Researcher: A glutamate sits amid a run of isoleucines at this site on general odorant-binding protein 99a-like, from the nasuta subgroup.

The target sequence is: MFKYFVVCLALCSLADGERVQESGSEIIPNIEKCIKEYPLTAEVIAQIKRMEIPDLPEMRPFLLCLSLAMDIFFIPEGFDVDRLDDVIVTDLSQDEKLQIIHKCVDRNEQKSPAGEWAFRVHKCLVTSKIGDLARAKKAEA

The starting minibinder, 75 residues long, is: MDPNSKAGKVLALIQKEAKGEKLTEEEKALYAKILQEVKENPAERKTFLAEIEEAYKEGQVTYFQITMLLLALRS

Folding the sequences together gives this model.
């Protein structure tokens, strides 16, 4: 798929200079780049593993980098609801999951920097019922 | 995925924990041992990560689980 996508872009390059992402990119190399570029302390990593997102300056560029790497966040549109739905796993009903996603996703009318925007949405999701159920399951383990 | 591979064993442990089940001390030791082996051997690392990416494409592991695994491997 990636190989054929590149050929298609070459033939369809009539856009005014905005490059279409040649996606099909492998997720692991993209995530590794974010981990290397935005190092986190062991304590912050432990918090993330517990489904917590500390309000620290380093969280913003890290979460933005990951969101871009996963193809769930785009500049300037923001988070794609359908792609978020695809990557979030929860025991909530599909309707309740989507209600939470729509509540947390915003269109950045306040024109925050992209990192602050990404942080805000991730924090909202982690503090929602989605996060509550995930933390409850870990506490019982 | 091959359940007897290092990636298969690690994924099984990740999935057990994700269901809320507690890992035994033997299972924690196996996880740590495999991650250390993968860190120490570039060819093992390449094979391991290729299998994890394959599992992701097939929906057997989530983005969050991959991120935590990669954070554990970066040292």

How do they meet?

Modeller: All structures and binding outcomes here are computed predictions, with no experimental measurement behind them. That glutamate, target E32, forms a salt bridge with binder R45. The binder's third helix lies against target I27 and I28, while its fourth covers a hydrophobic surface including I31, I35, I48 and M70. We compare each mutant with the reference, meaning the best design so far.

Researcher: Would A72->D in the binder be an affinity-maturing change?

Modeller: Yes, it is predicted to mature affinity. Alanine here in helix 4 has no lasting contact, whereas aspartate forms a salt bridge with target K49, which probably explains the gain. Binder R74 also settles against target I45. D72 joins the reference.

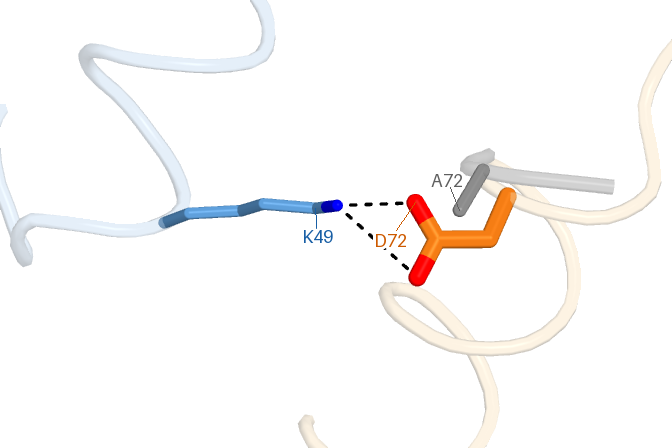
Binder A72->D beside target K49, with the old side chain gray, the new one orange and the target residue blue. Dashes in these pictures mark polar contacts in a single prediction; the discussion ignores those that don't recur across predictions.

Researcher: Is the effect of Y63->T/M68->W on affinity positive, negative or null?

Modeller: Negative, in the prediction. Binder Y63 rests on target M70 and V87; threonine keeps M70 but trades V87 for I27. Tryptophan meets target I48 and K49, as methionine does. The binder shifts, and its T62 leaves target V89. Neither change can be blamed alone.

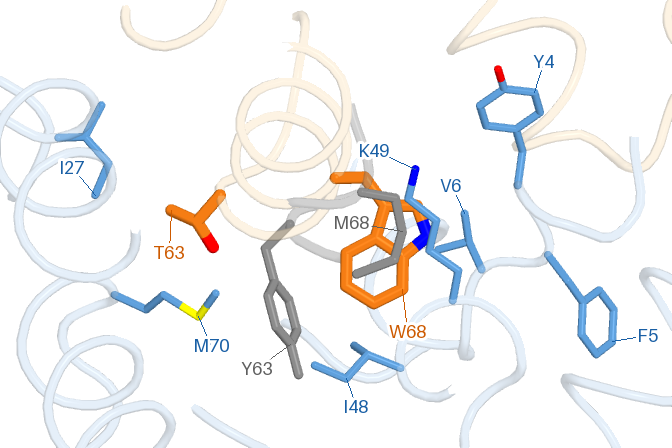
Y63->T/M68->W, with target residues including I27, I48, K49 and M70.

Researcher: Briefly, R45->Y/E58->Y and binding?

Modeller: The pair impairs predicted binding. The salt bridge from binder R45 to target E32 becomes a hydrogen bond, while position 58 has no stable partner either way. Lost charge pairing is the likelier cause, though this mutant doesn't isolate it.

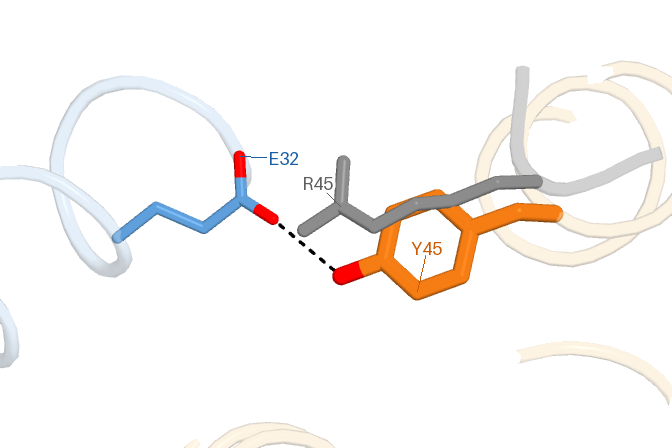
R45->Y beside target E32.

Researcher: Would E58->A/L70->P mature affinity?

Modeller: No, it severely erodes predicted affinity. Binder L70 normally nestles against target I28, I31 and E32, while binder E58 has no regular contact. The mutant cannot be placed reliably, so its contacts are unknown. Proline plausibly disrupts helix 4 as well as removing leucine's packing.

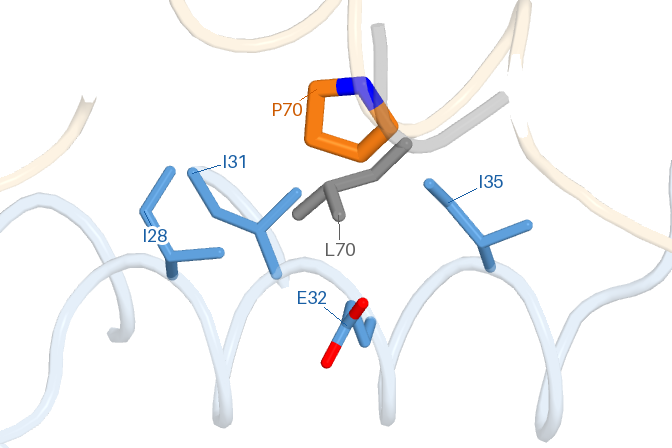
L70->P with target I28, I31, E32 and I35.

Researcher: Is E58->N/D72->A positive, negative or null for affinity?

Modeller: Negative, as modelled. Binder position 58 stays disengaged, but alanine at 72 gives up the bridge to target K49, and binder R74 leaves target I45. That mirrors the earlier gain and points to the missing aspartate.

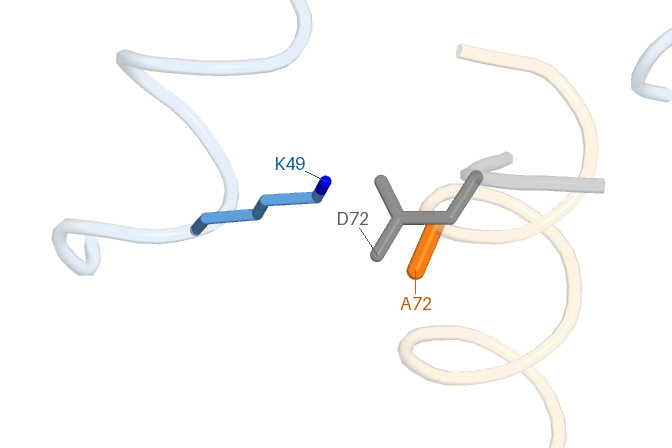
D72->A beside target K49.

Researcher: In short, E53->S/T67->V and binding?

Modeller: No clear effect is predicted, so the reference stands. Binder E53 lies against target I27 and I28, while serine only grazes S25 and I28. Valine, similar in size to threonine, keeps target I31 and L66, suggesting that the hydroxyl at 67 is dispensable.

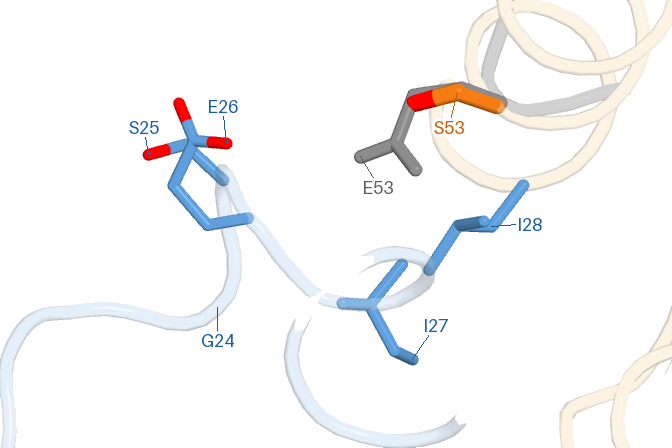
E53->S with target G24 through I28.

Researcher: Does M68->F count as affinity-maturing?

Modeller: No, it erodes computed affinity on this reference. Phenylalanine keeps methionine's partners, target I48 and K49, but binder F64 loses target M51 and binder R74 loses target I45. The rigid ring may disturb the surrounding packing.

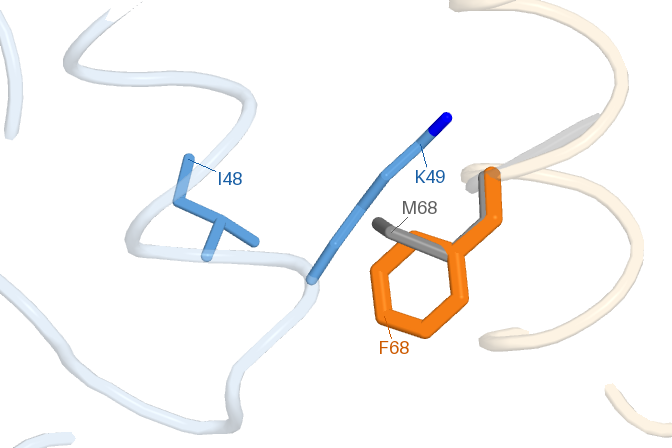
M68->F with target I48 and K49.

Researcher: Is R45->Y alone positive, negative or null?

Modeller: Negative for predicted affinity. Again a hydrogen bond replaces the salt bridge to target E32, and a new contact between binder K57 and target S25 doesn't compensate. A neutral hydroxyl seems a poorer partner for that carboxylate than arginine's positive charge.

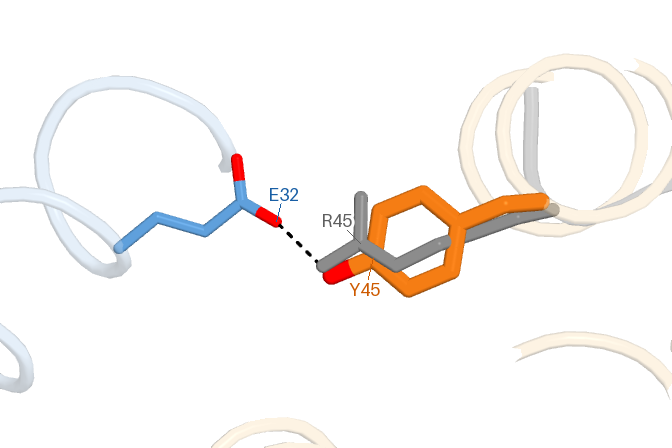
R45->Y next to target E32.

Researcher: Briefly, what does K57->R/F64->V do to binding?

Modeller: Essentially nothing, by prediction. Binder K57 skims target G24, whereas arginine hydrogen-bonds to the backbone of S25. Valine loses phenylalanine's contacts with target I48 and M51. Binder M68 also leaves I48, and binder G20 loses its backbone hydrogen bond to target A141. Gains and losses may cancel, and neither change is kept.

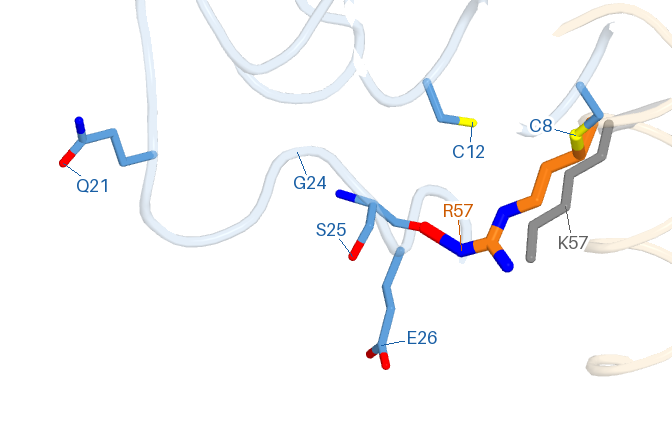
K57->R with target residues including Q21, G24, S25 and E26.

Researcher: Would A18->Q be considered affinity-maturing?

Modeller: No, predicted affinity stays flat. Both residues merely brush target K137 from the binder's first helix, so the longer polar side chain apparently finds nothing useful. Alanine stays.

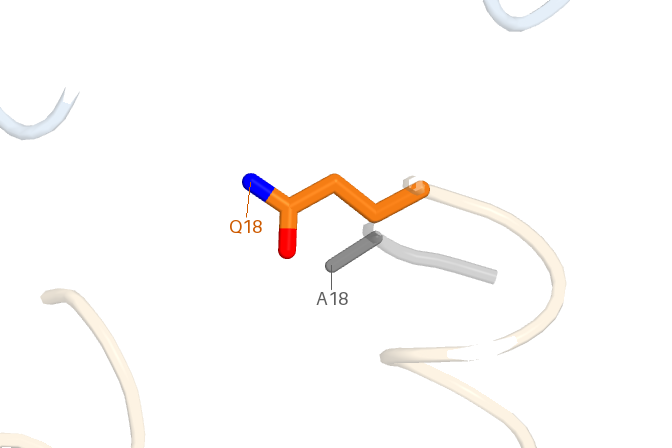
A18->Q, with no target residue near enough to draw.

Researcher: Which way does K57->T/D72->Q move affinity, if at all?

Modeller: The computed effect is negative. Threonine, like lysine, hardly reaches target G24, while glutamine reduces the bridge with target K49 to a glancing contact. Binder E53 and L71 gain target G24 and F62 respectively, but binder Y63 and R74 lose V87 and I45. Polarity without charge appears insufficient at 72, although both changes could contribute.

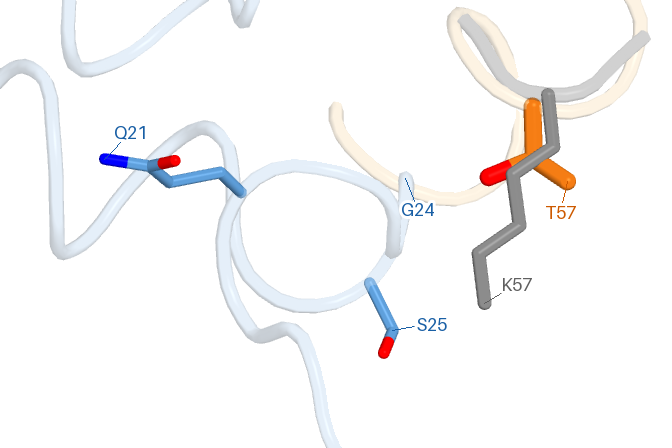
K57->T with target Q21, G24 and S25.

Researcher: In brief, M68->D and binding?

Modeller: It is expected to impair it. Methionine's packing against target I48 and K49 gives way to salt bridges with K49 and K138, plus a backbone hydrogen bond with K49. Elsewhere, packing is gained at target G24, S25 and A141 but lost at V87 and V89, along with the hydrogen bond to A141. The charge pairs may not repay the cost of stripping water from aspartate and losing hydrophobic contact.

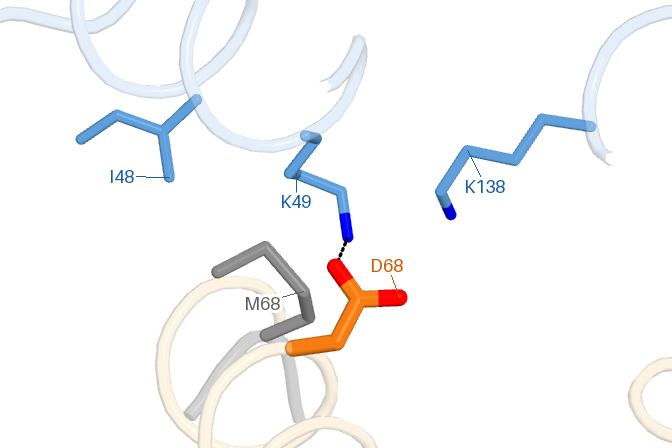
M68->D with target I48, K49 and K138.

Researcher: Would E53->P/Y63->P mature affinity?

Modeller: Yes, modelled affinity rises, and both prolines enter the reference. Binder position 53 moves from target I27 and I28 to S25 and I28, while P63 keeps tyrosine's partners, M70 and V87. Binder Y56 and K57 close against target G24, and binder I66 meets I27, although contacts with target A141, V89 and I45 drop away. Proline often suits the start of a helix, where 63 sits, but the credit cannot be divided.

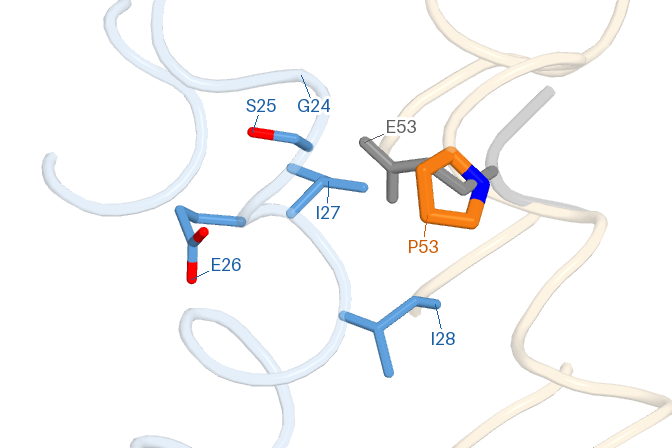
E53->P with target G24 through I28.

Researcher: On this reference, is M68->F positive, negative or null?

Modeller: Positive for predicted affinity, and it is carried forward. The ring retains target I48 and K49 and adds M51, while binder F64 moves from M51 to target M70 and V87. Earlier, F64 loses M51 with nothing in exchange. The prolines may seat the helix so that both rings fit.

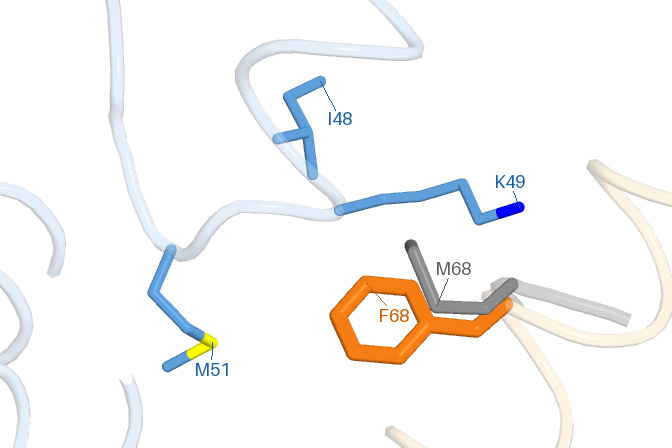
M68->F with target I48, K49 and M51.

Researcher: Briefly, Y56->F and binding?

Modeller: No appreciable effect is computed. Either ring lies against target G24 and I27, though binder P53 loses a contact it has with I27 in the current reference. The hydroxyl seems to add little, but tyrosine stays.

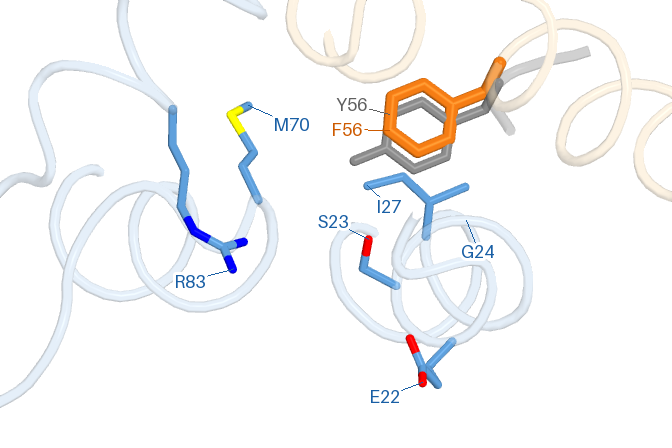
Y56->F with target residues including G24, I27, M70 and R83.

Researcher: Is D2->E/T67->I affinity-maturing?

Modeller: No, it erodes predicted affinity. Binder position 2, in a loop, has no persistent contact either way. Isoleucine keeps target I31 and L66 and reaches M70, while binder P53 loses target I27. The added bulk may be awkward here.

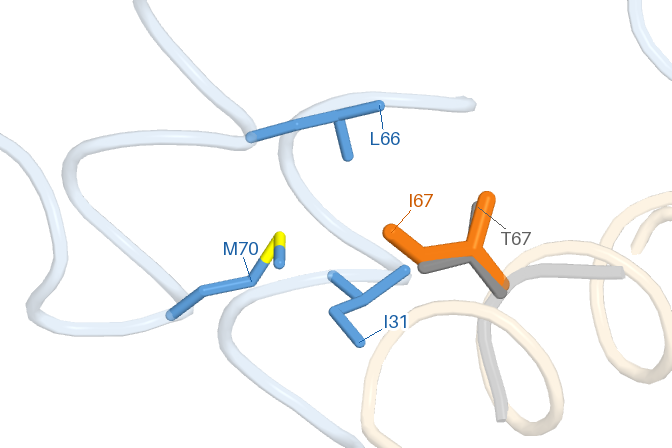
T67->I with target I31, L66 and M70.

Researcher: With the prolines and F68 present, is R45->Y positive, negative or null?

Modeller: Negative, according to the model. Tyrosine again offers target E32 a hydrogen bond in place of a salt bridge, and binder P53 slips off target I27. The preference for arginine holds in both backgrounds.

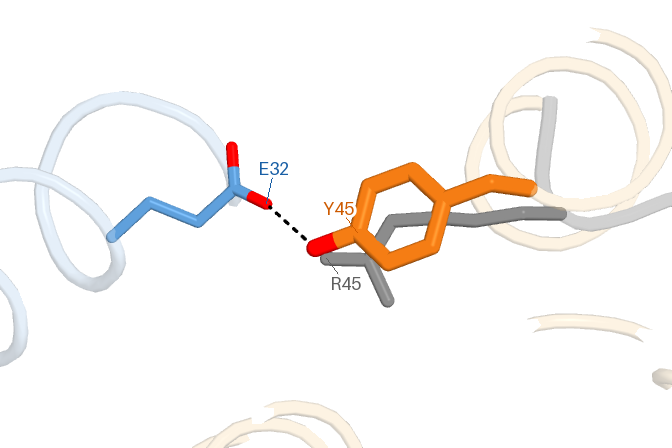
R45->Y alongside target E32.

Researcher: And T67->I by itself, what does that do to binding?

Modeller: It impairs predicted binding even without the loop change. Isoleucine adds target M70 to I31 and L66, and the binder gains contacts with target S25 and the L40 backbone, but its F68 loses I48. Since valine appears tolerated, size is a likelier problem than hydrophobicity.

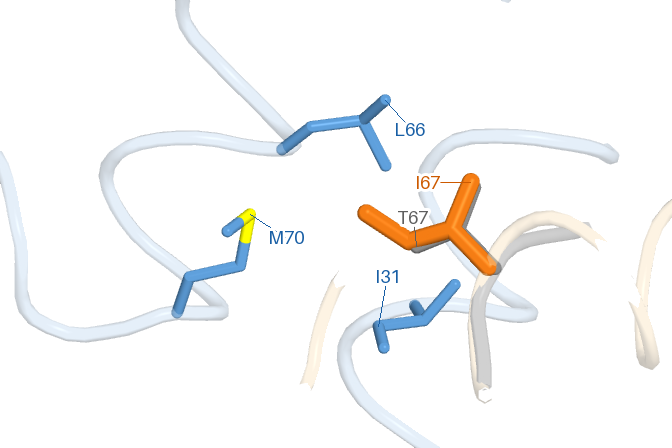
T67->I among target I31, L66 and M70.

Researcher: Would F64->I/R74->Y mature affinity?

Modeller: No, predicted affinity falls sharply. Isoleucine keeps target V87 but loses M70. Tyrosine retains arginine's contact with target I35 and also presses against and hydrogen-bonds to E32, whose bridge to binder R45 disappears. Binder K22 and P53 lose target A141 and I27 respectively. Tyrosine may displace R45, though the smaller residue at 64 could matter too.

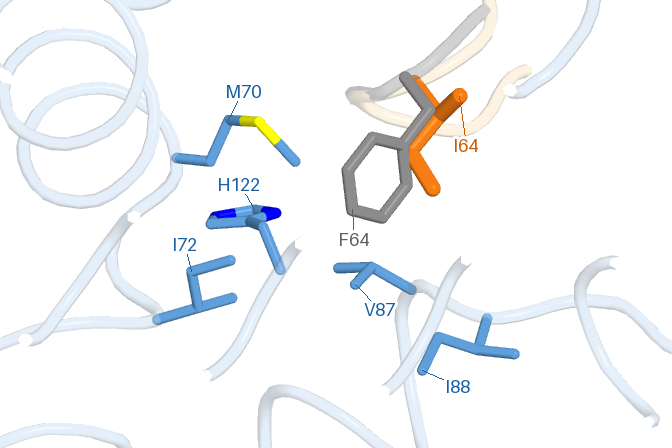
F64->I with target M70, I72, V87, I88 and H122.

Researcher: Which design comes out best overall?

Modeller: The one carrying E53->P/Y63->P/M68->F/A72->D. It is predicted to bind far better than the start, with a confidently modelled interface.

Its sequence is: MDPNSKAGKVLALIQKEAKGEKLTEEEKALYAKILQEVKENPAERKTFLAEIPEAYKEGQVTPFQITFLLLDLRS

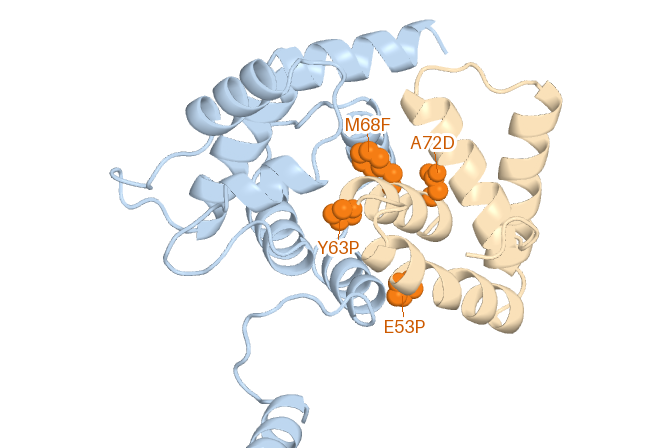
The final complex, with the target pale blue, the binder pale orange and side chains that differ from the start as orange spheres.

Researcher: What does this target want from a binder?

Modeller: The predictions favor a hydrophobic face flanked by matched charges: binder R45 for target E32, and binder D72 for target K49. Helix 4 supplies most of the packing. Its P63 and F64 cover target M70 and V87, its L70 covers I28 and I31, and its L71 covers I35 and I45. Position 67 suits a small side chain such as threonine. Position 68 suits a hydrophobic one against target I48, with phenylalanine preferred to methionine only once the prolines are present. From helix 3, binder I52, P53 and Y56 cover the target stretch from G24 to I28.

The predictions argue against neutralizing either salt bridge, enlarging 67 to isoleucine or putting aspartate at 68, even when new contacts appear. Proline at 70, and tyrosine at 74 together with isoleucine at 64, are also best avoided, though the evidence for each comes from a paired change.